The target is the flagellar basal body rod protein FlgB, from the PVC group.

Target sequence: MNETLQVLDKLLDVSALRQRVLANNIANINTPGFKREDVTFRDAFKEAIESGSRQKIEAVQPEVEKDMTAPSRPDGNTVSMQDEMAAMTENGLLYTLATKLASAKYSRLHAVIKSR

Starting binder sequence: DDEDEDKEIKKQMLKDAKARKKKFKKSGKPKLEAAIAKVIEALEKADDDENIDELAYFLLLLFYIIFSA

Structure prediction before any mutation:
Amino acid sequence: MNETLQVLDKLLDVSALRQRVLANNIANINTPGFKREDVTFRDAFKEAIESGSRQKIEAVQPEVEKDMTAPSRPDGNTVSMQDEMAAMTENGLLYTLATKLASAKYSRLHAVIKSR
Amino acid sequence: DDEDEDKEIKKQMLKDAKARKKKFKKSGKPKLEAAIAKVIEALEKADDDENIDELAYFLLLLFYIIFSA
């Protein structure tokens, strides 16, 4: 089993989830009382990193949580169009790079198989 | 062509990672600063198949670091 492709699949899955969460925030920019959400990883990520185990790192699950640190507008809404767009751009760059690395890895594996 | 696009994406990722490192330094988050420095080092070395495997791993770490703060 190719661990690199599993890592890249994880990156694609998490970035796709985050894209939907950020889009939902933007869809609610005018919803009174709406609290923006984001994808987070908590102490499980730090424990996995300290262990040095790629298997544990791959097992870390994302959580969709309300961002309790975001400033609130007078109507209680915490969505900032500028911040959401910046996050979507950042997430899009990660997704694009992960896609290209996956394609490059598949191409190298495919070439090896055909050579025998 | 595809190699030029890959280099431009890598350059943008390096720029974003360095900007994040600077923010972590200003915020007094030295563990996050050290972790992202490892990601920057891996990005700068990504030239062959072994480096592709390392880059994928450190992209996962970078992604988690961004969302764990």

Nothing here rests on a binding measurement: every structure and every effect is a prediction.

The first mutant, I66V in helix 3 of the binder, is predicted to be neutral. Valine is one carbon shorter than isoleucine but just as branched and nonpolar. Neither version can be placed reliably on FlgB, so there are no contacts to compare, and the starting design remains the template, the best design so far on which each mutant is built.

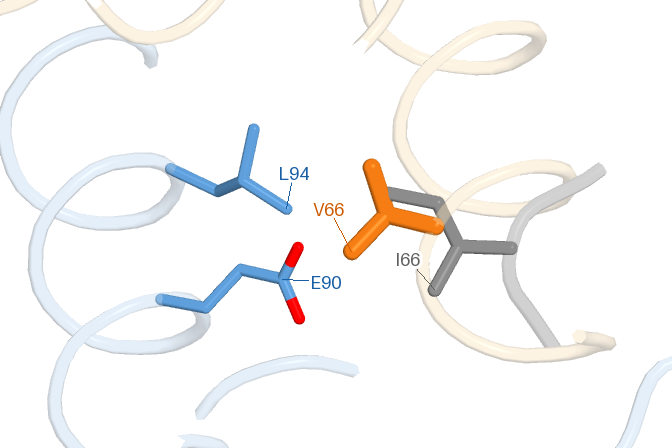
I66V is shown with target Glu90 and Leu94, the old side chain in gray, the new one in orange and the target's residues in blue. Only one of the repeated predictions is pictured each time, with dashes for its possible hydrogen bonds; only those that persist from model to model count as bonds in the text.

Y57F, in the same helix, leaves computed binding about where it was. The ring stays and its hydroxyl goes, and the binder still has no defined position on the target. We keep Tyr57.

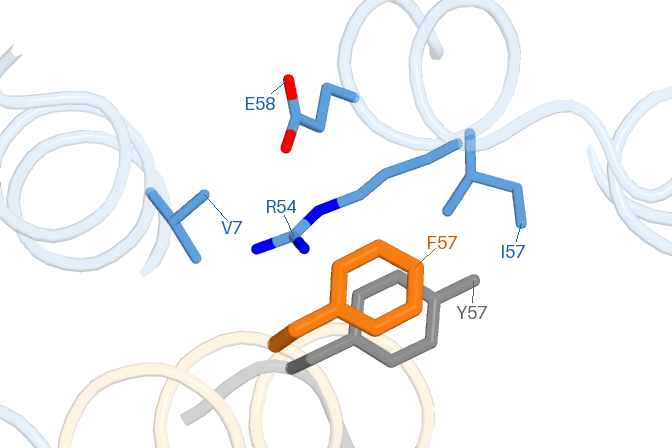
Y57F is shown with target Val7, Arg54, Ile57 and Glu58.

A56V + L59E + L61I is disfavored by the calculation. It puts a charge and two β-branched residues into the hydrophobic stretch of helix 3, which could cost nonpolar surface or helix stability. With no trustworthy model of the complex and three mutations at once, I cannot single one out, and none is retained.

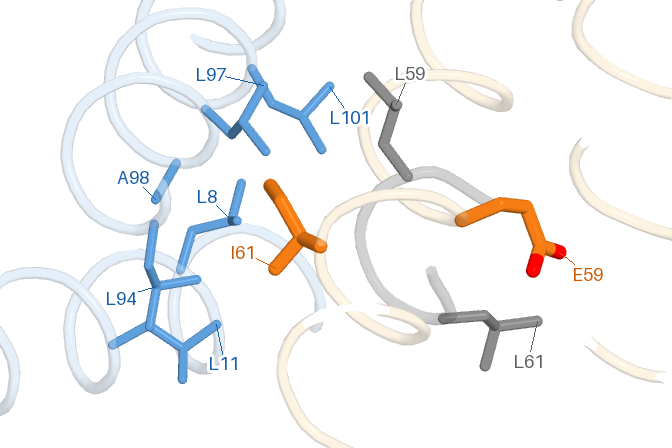
L61I and L59E are shown with target Leu8, Leu11, Leu94, Leu97, Ala98 and Leu101, the old binder superposed on the new pose.

I65W is expected to make little difference. A large indole on helix 3 offers more surface to bury, yet the docking remains unresolved, and the template keeps its isoleucine.

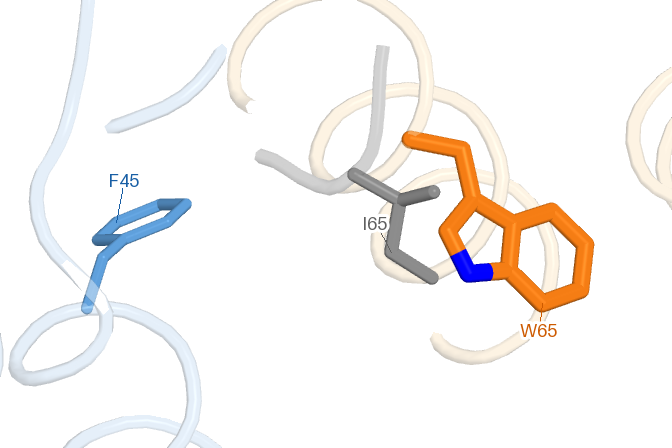
I65W is shown with target Phe45.

With L55E, computed binding goes down. Once again a helix 3 leucine becomes a carboxylate, which suggests that the hydrophobic character of this helix matters, although there are no dependable contacts to test the idea against. Leu55 stays.

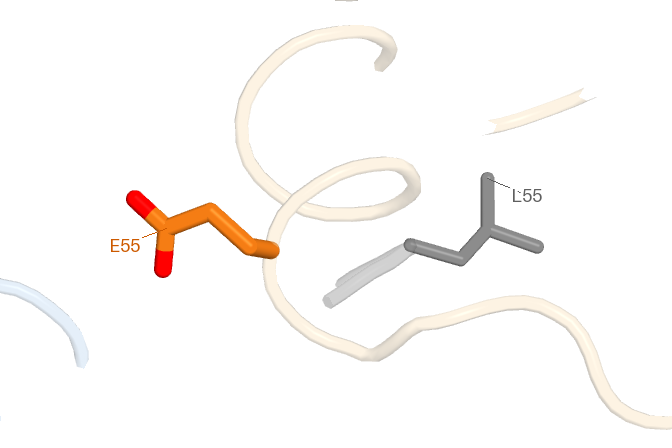
L55E is shown with the old binder superposed on the new pose, and no target residue near enough to draw.

Q12D, in helix 1, is predicted to be strongly beneficial. The binder now settles into a defined position, where Asp12 forms a salt bridge with target Lys100 and lies against target Leu97. Glutamine can hydrogen-bond to a lysine but cannot balance its charge, so I infer that the ion pair helps fix the register of the binder along this target helix. This mutant becomes the template.

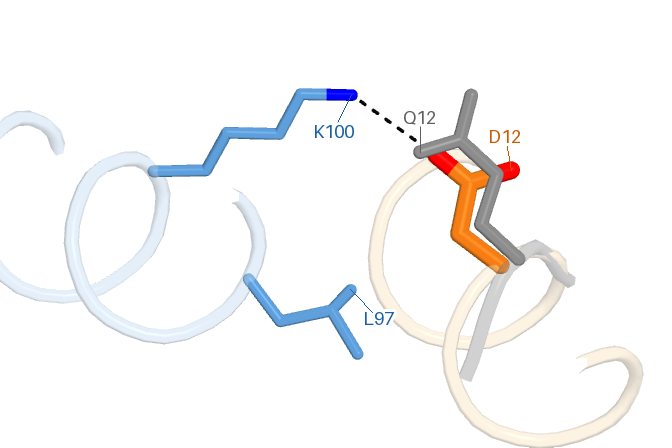
Q12D is shown with target Leu97 and Lys100, the old binder superposed on the new pose.

I52L is expected to hurt badly. In the template, Ile52 of helix 3 rests against target Ala104, Lys105 and Arg108; with leucine, the complex is no longer reliably placed. The two residues are isomers, so the likely issue is shape, with a branch at the β carbon fitting this spot better than one farther out. We keep Ile52.

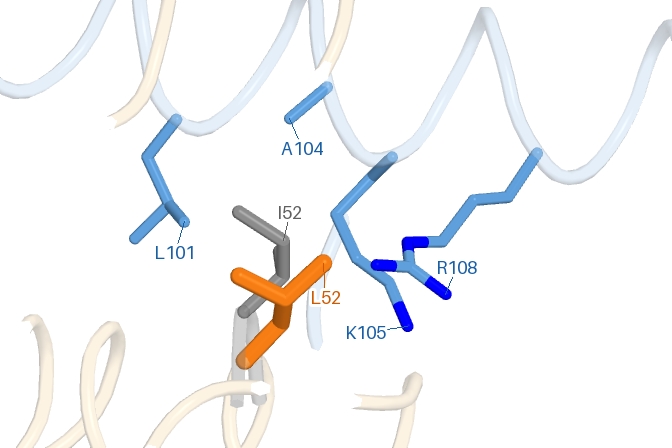
I52L is shown with target Leu101, Ala104, Lys105 and Arg108.

For L60F + F63Y + Y64R, computed binding falls sharply. Along helix 3 of the template, Leu60 touches target Val7 and Leu11, Phe63 touches target Leu11 and Leu94, and Tyr64 has no consistent partner. The mutant loses the defined docking altogether. Extra bulk at 60, a hydroxyl among leucines at 63 or a charge at 64 could each be responsible, and all three are dropped.

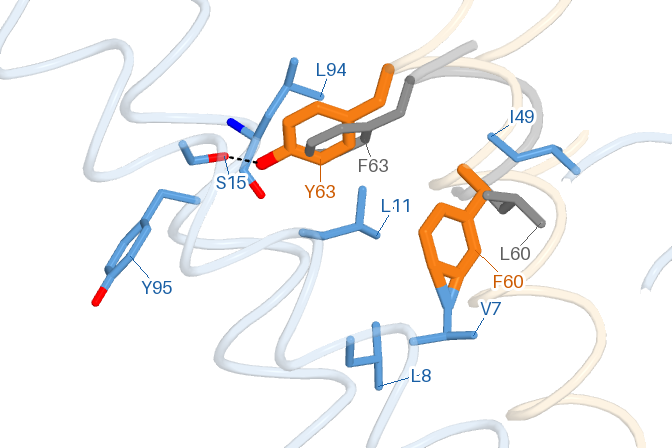
L60F and F63Y are shown with target Val7, Leu8, Leu11, Ser15, Ile49, Leu94 and Tyr95.

S27Q is strongly disfavored by the calculation. Neither serine nor glutamine at this helix 1 position keeps up a contact with FlgB, so the contacts do not explain the result. An effect on the binder's own fold is possible, and Ser27 stays.

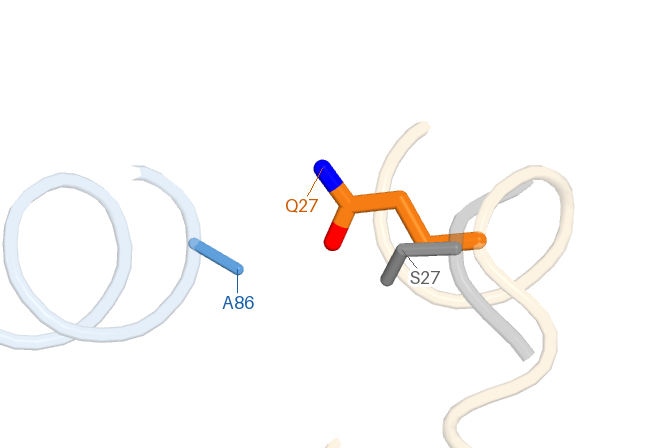
S27Q is shown with target Ala86, the old binder superposed on the new pose.

D53E is predicted to be highly deleterious. Asp53, on helix 3, hydrogen-bonds to target Thr4 and pairs with target Lys105, linking segments far apart in the FlgB sequence. Glutamate has the same charge, yet the binder's position becomes uncertain. Presumably the extra methylene carries the carboxylate past the point where it can serve both partners, and the template is unchanged.

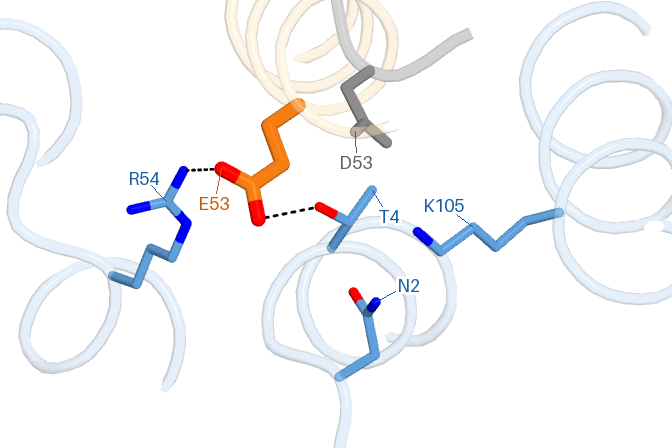
D53E is shown with target Asn2, Thr4, Arg54 and Lys105.

With Y64M, computed binding goes up. Where the tyrosine makes no lasting contact, methionine nestles among target Phe41, Phe45, Ile57 and Val60, and nearby binder Phe67 gains a main-chain hydrogen bond to the backbone of target Phe41. A flexible, nonpolar side chain seems to suit this pocket better than a rigid phenol or, perhaps, the arginine of the earlier triple mutant. Met64 joins Asp12 in the template.

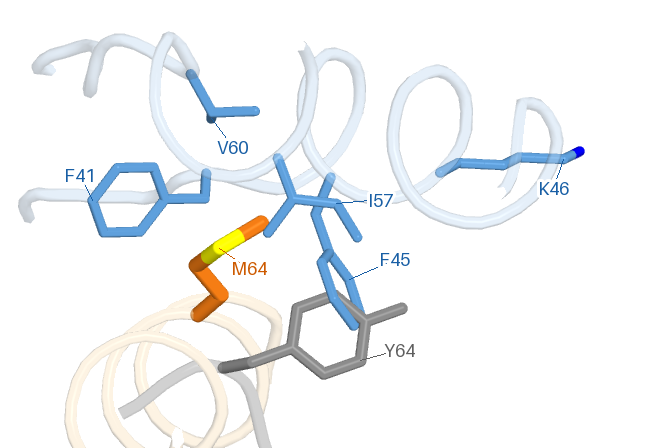
Y64M is shown with target Phe41, Phe45, Lys46, Ile57 and Val60.

F67Y, near the end of helix 3, is expected to hurt a great deal. Phe67 sits among target Val14, Arg18, Val39, Phe41 and Leu94. Tyrosine keeps the backbone hydrogen bonds to target Thr40 and Phe41 and adds a hydrogen bond to Arg18, but it loses Val14, Val39 and Leu94.

Helix 1 changes partners too. Binder Asp6 gives up its salt bridge to target Arg108, binder Ile9 moves from target Lys100 and Leu101 to Thr96, and binder Asp2 and Asp6 now meet Lys100. In this background, the hydroxyl appears to be accommodated at the price of a shifted interface, and we keep Phe67.

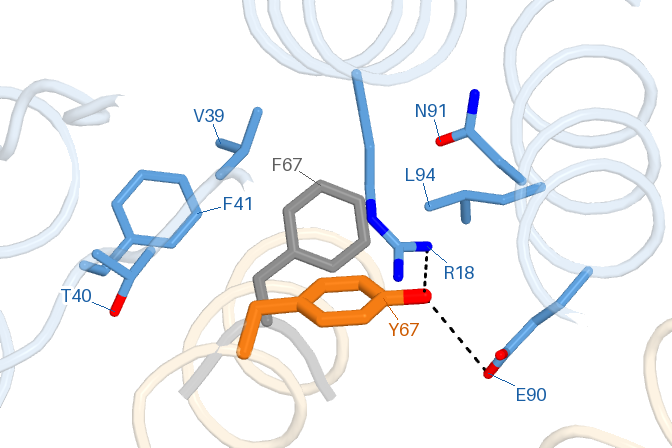
F67Y is shown with target Arg18, Val39, Thr40, Phe41, Glu90, Asn91 and Leu94.

I66V, now made on the template carrying Asp12 and Met64, is again predicted to be neutral. Either side chain reaches target Leu94, which gains a contact with binder Leu62 while losing one with binder Phe67. That looks like an even exchange, and the template stays as it is.

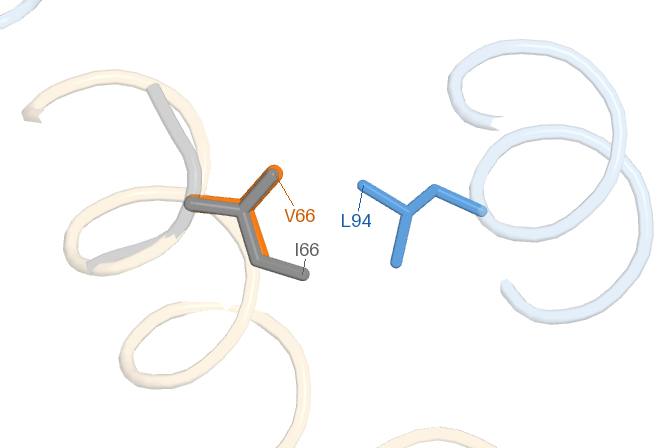
I66V is shown with target Leu94.

L55K + I65V + I66Q sends computed binding far down. Lys55 still touches target Leu101 and Val65 still touches target Phe45, but Gln66 leaves target Leu94 to hydrogen-bond with Glu90. Binder Phe67 also loses Leu94 and binder Ile52 loses Leu101, while binder Asp12 picks up contact with target Leu97. My reading is that a polar bond does not repay the thinner packing around the target leucines, though no single mutation can be blamed. None is carried forward.

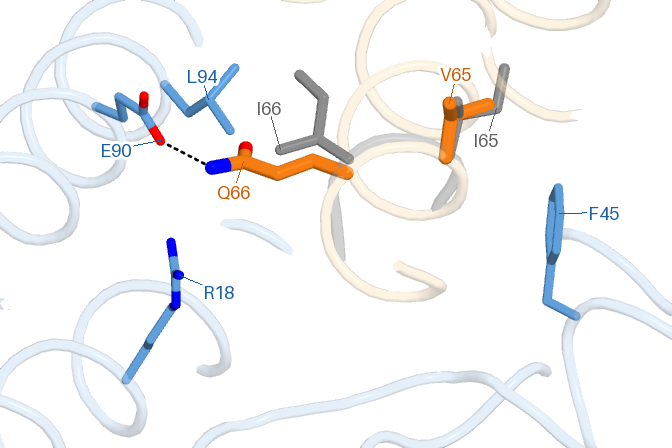
I66Q and I65V are shown with target Arg18, Phe45, Glu90 and Leu94.

M13L, in helix 1, is heavily disfavored by the calculation. Met13 lies against target Leu97; leucine keeps that contact and adds target Leu93, while binder Phe67 loses target Leu94. That loss also occurs in the neutral I66V mutant, so the contacts give no good account of so large an effect. Met13 stays.

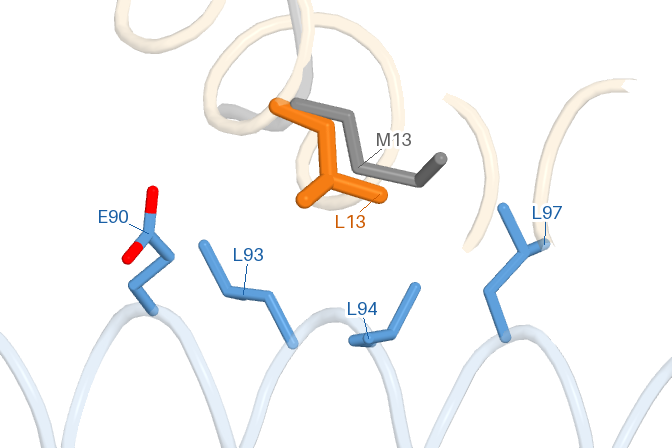
M13L is shown with target Glu90, Leu93, Leu94 and Leu97, the old binder superposed on the new pose.

A56I + I66V + F67Y is predicted to be beneficial, and all three mutations enter the template. Ala56 reaches only target Leu8, whereas Ile56 spans target Val7, Leu8 and Leu101. Val66 holds on to target Leu94. Tyr67 gives up Leu94 and the main-chain bond to target Phe41, but it stays against target Val14, Arg18, Val39 and Phe41, keeps the backbone bond to Thr40 and gains a hydrogen bond to Asn91. Elsewhere, binder Asp16, Leu62 and Phe63 gain contacts with target Leu97, Leu94 and Val14, respectively.

On the same template, I66V alone is predicted to be neutral and F67Y alone strongly deleterious, so context matters. Fuller packing at 56 may let the tyrosine seat differently, but A56I is never tested alone, and the gain belongs to the combination.

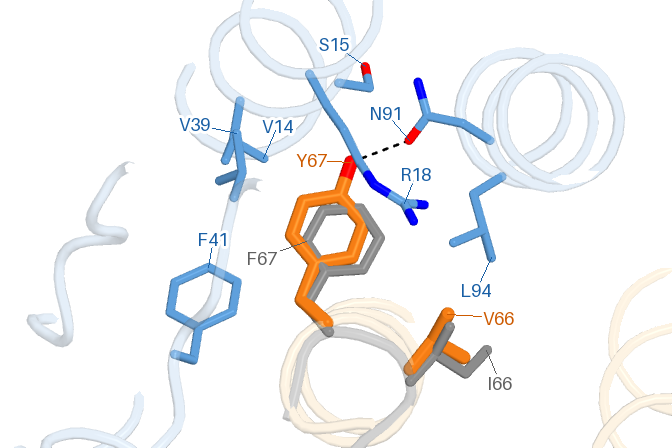
F67Y and I66V are shown with target Val14, Ser15, Arg18, Val39, Phe41, Asn91 and Leu94.

The best design overall is therefore Q12D + A56I + Y64M + I66V + F67Y. Its computed binding is far above that of the starting design, and its interface is modelled with confidence.

Final binder sequence: DDEDEDKEIKKDMLKDAKARKKKFKKSGKPKLEAAIAKVIEALEKADDDENIDELIYFLLLLFMIVYSA

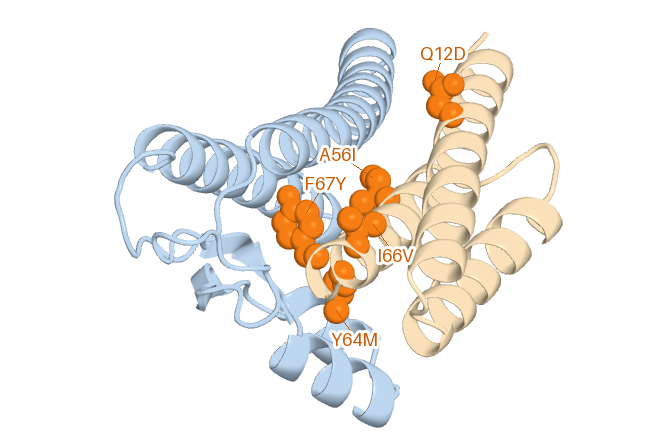
The whole final complex is shown with the target in pale blue, the binder in pale orange and the side chains that differ from the start as orange spheres.

What the predictions favor against FlgB is a long hydrophobic contact made by binder helix 3. Aliphatic side chains at binder positions 55, 56, 59 and 60 cover the surface around target Val7, Leu8, Leu11 and Leu101, with β-branched Ile52 at one end and aromatic Phe63 farther along. Position 64 does best with flexible, nonpolar methionine in the pocket by target Phe41 and Phe45, and position 66 accepts isoleucine or valine against target Leu94. Position 67 supplies an aromatic ring seated against target Val14, Val39 and Phe41, with tyrosine favored only in the company of Ile56 and Val66.

Around this core, the predictions favor complementary charges: binder Asp12 against target Lys100, the short Asp53 between target Thr4 and Lys105, and, in the final model, binder Asp2 and Asp6 against target Arg108. They argue against putting charged or polar residues in place of the aliphatic ones on helix 3, and against glutamine at binder position 27. They also warn against assuming that a conservative swap is safe, since I52L, D53E and M13L preserve side-chain chemistry and are each expected to hurt badly.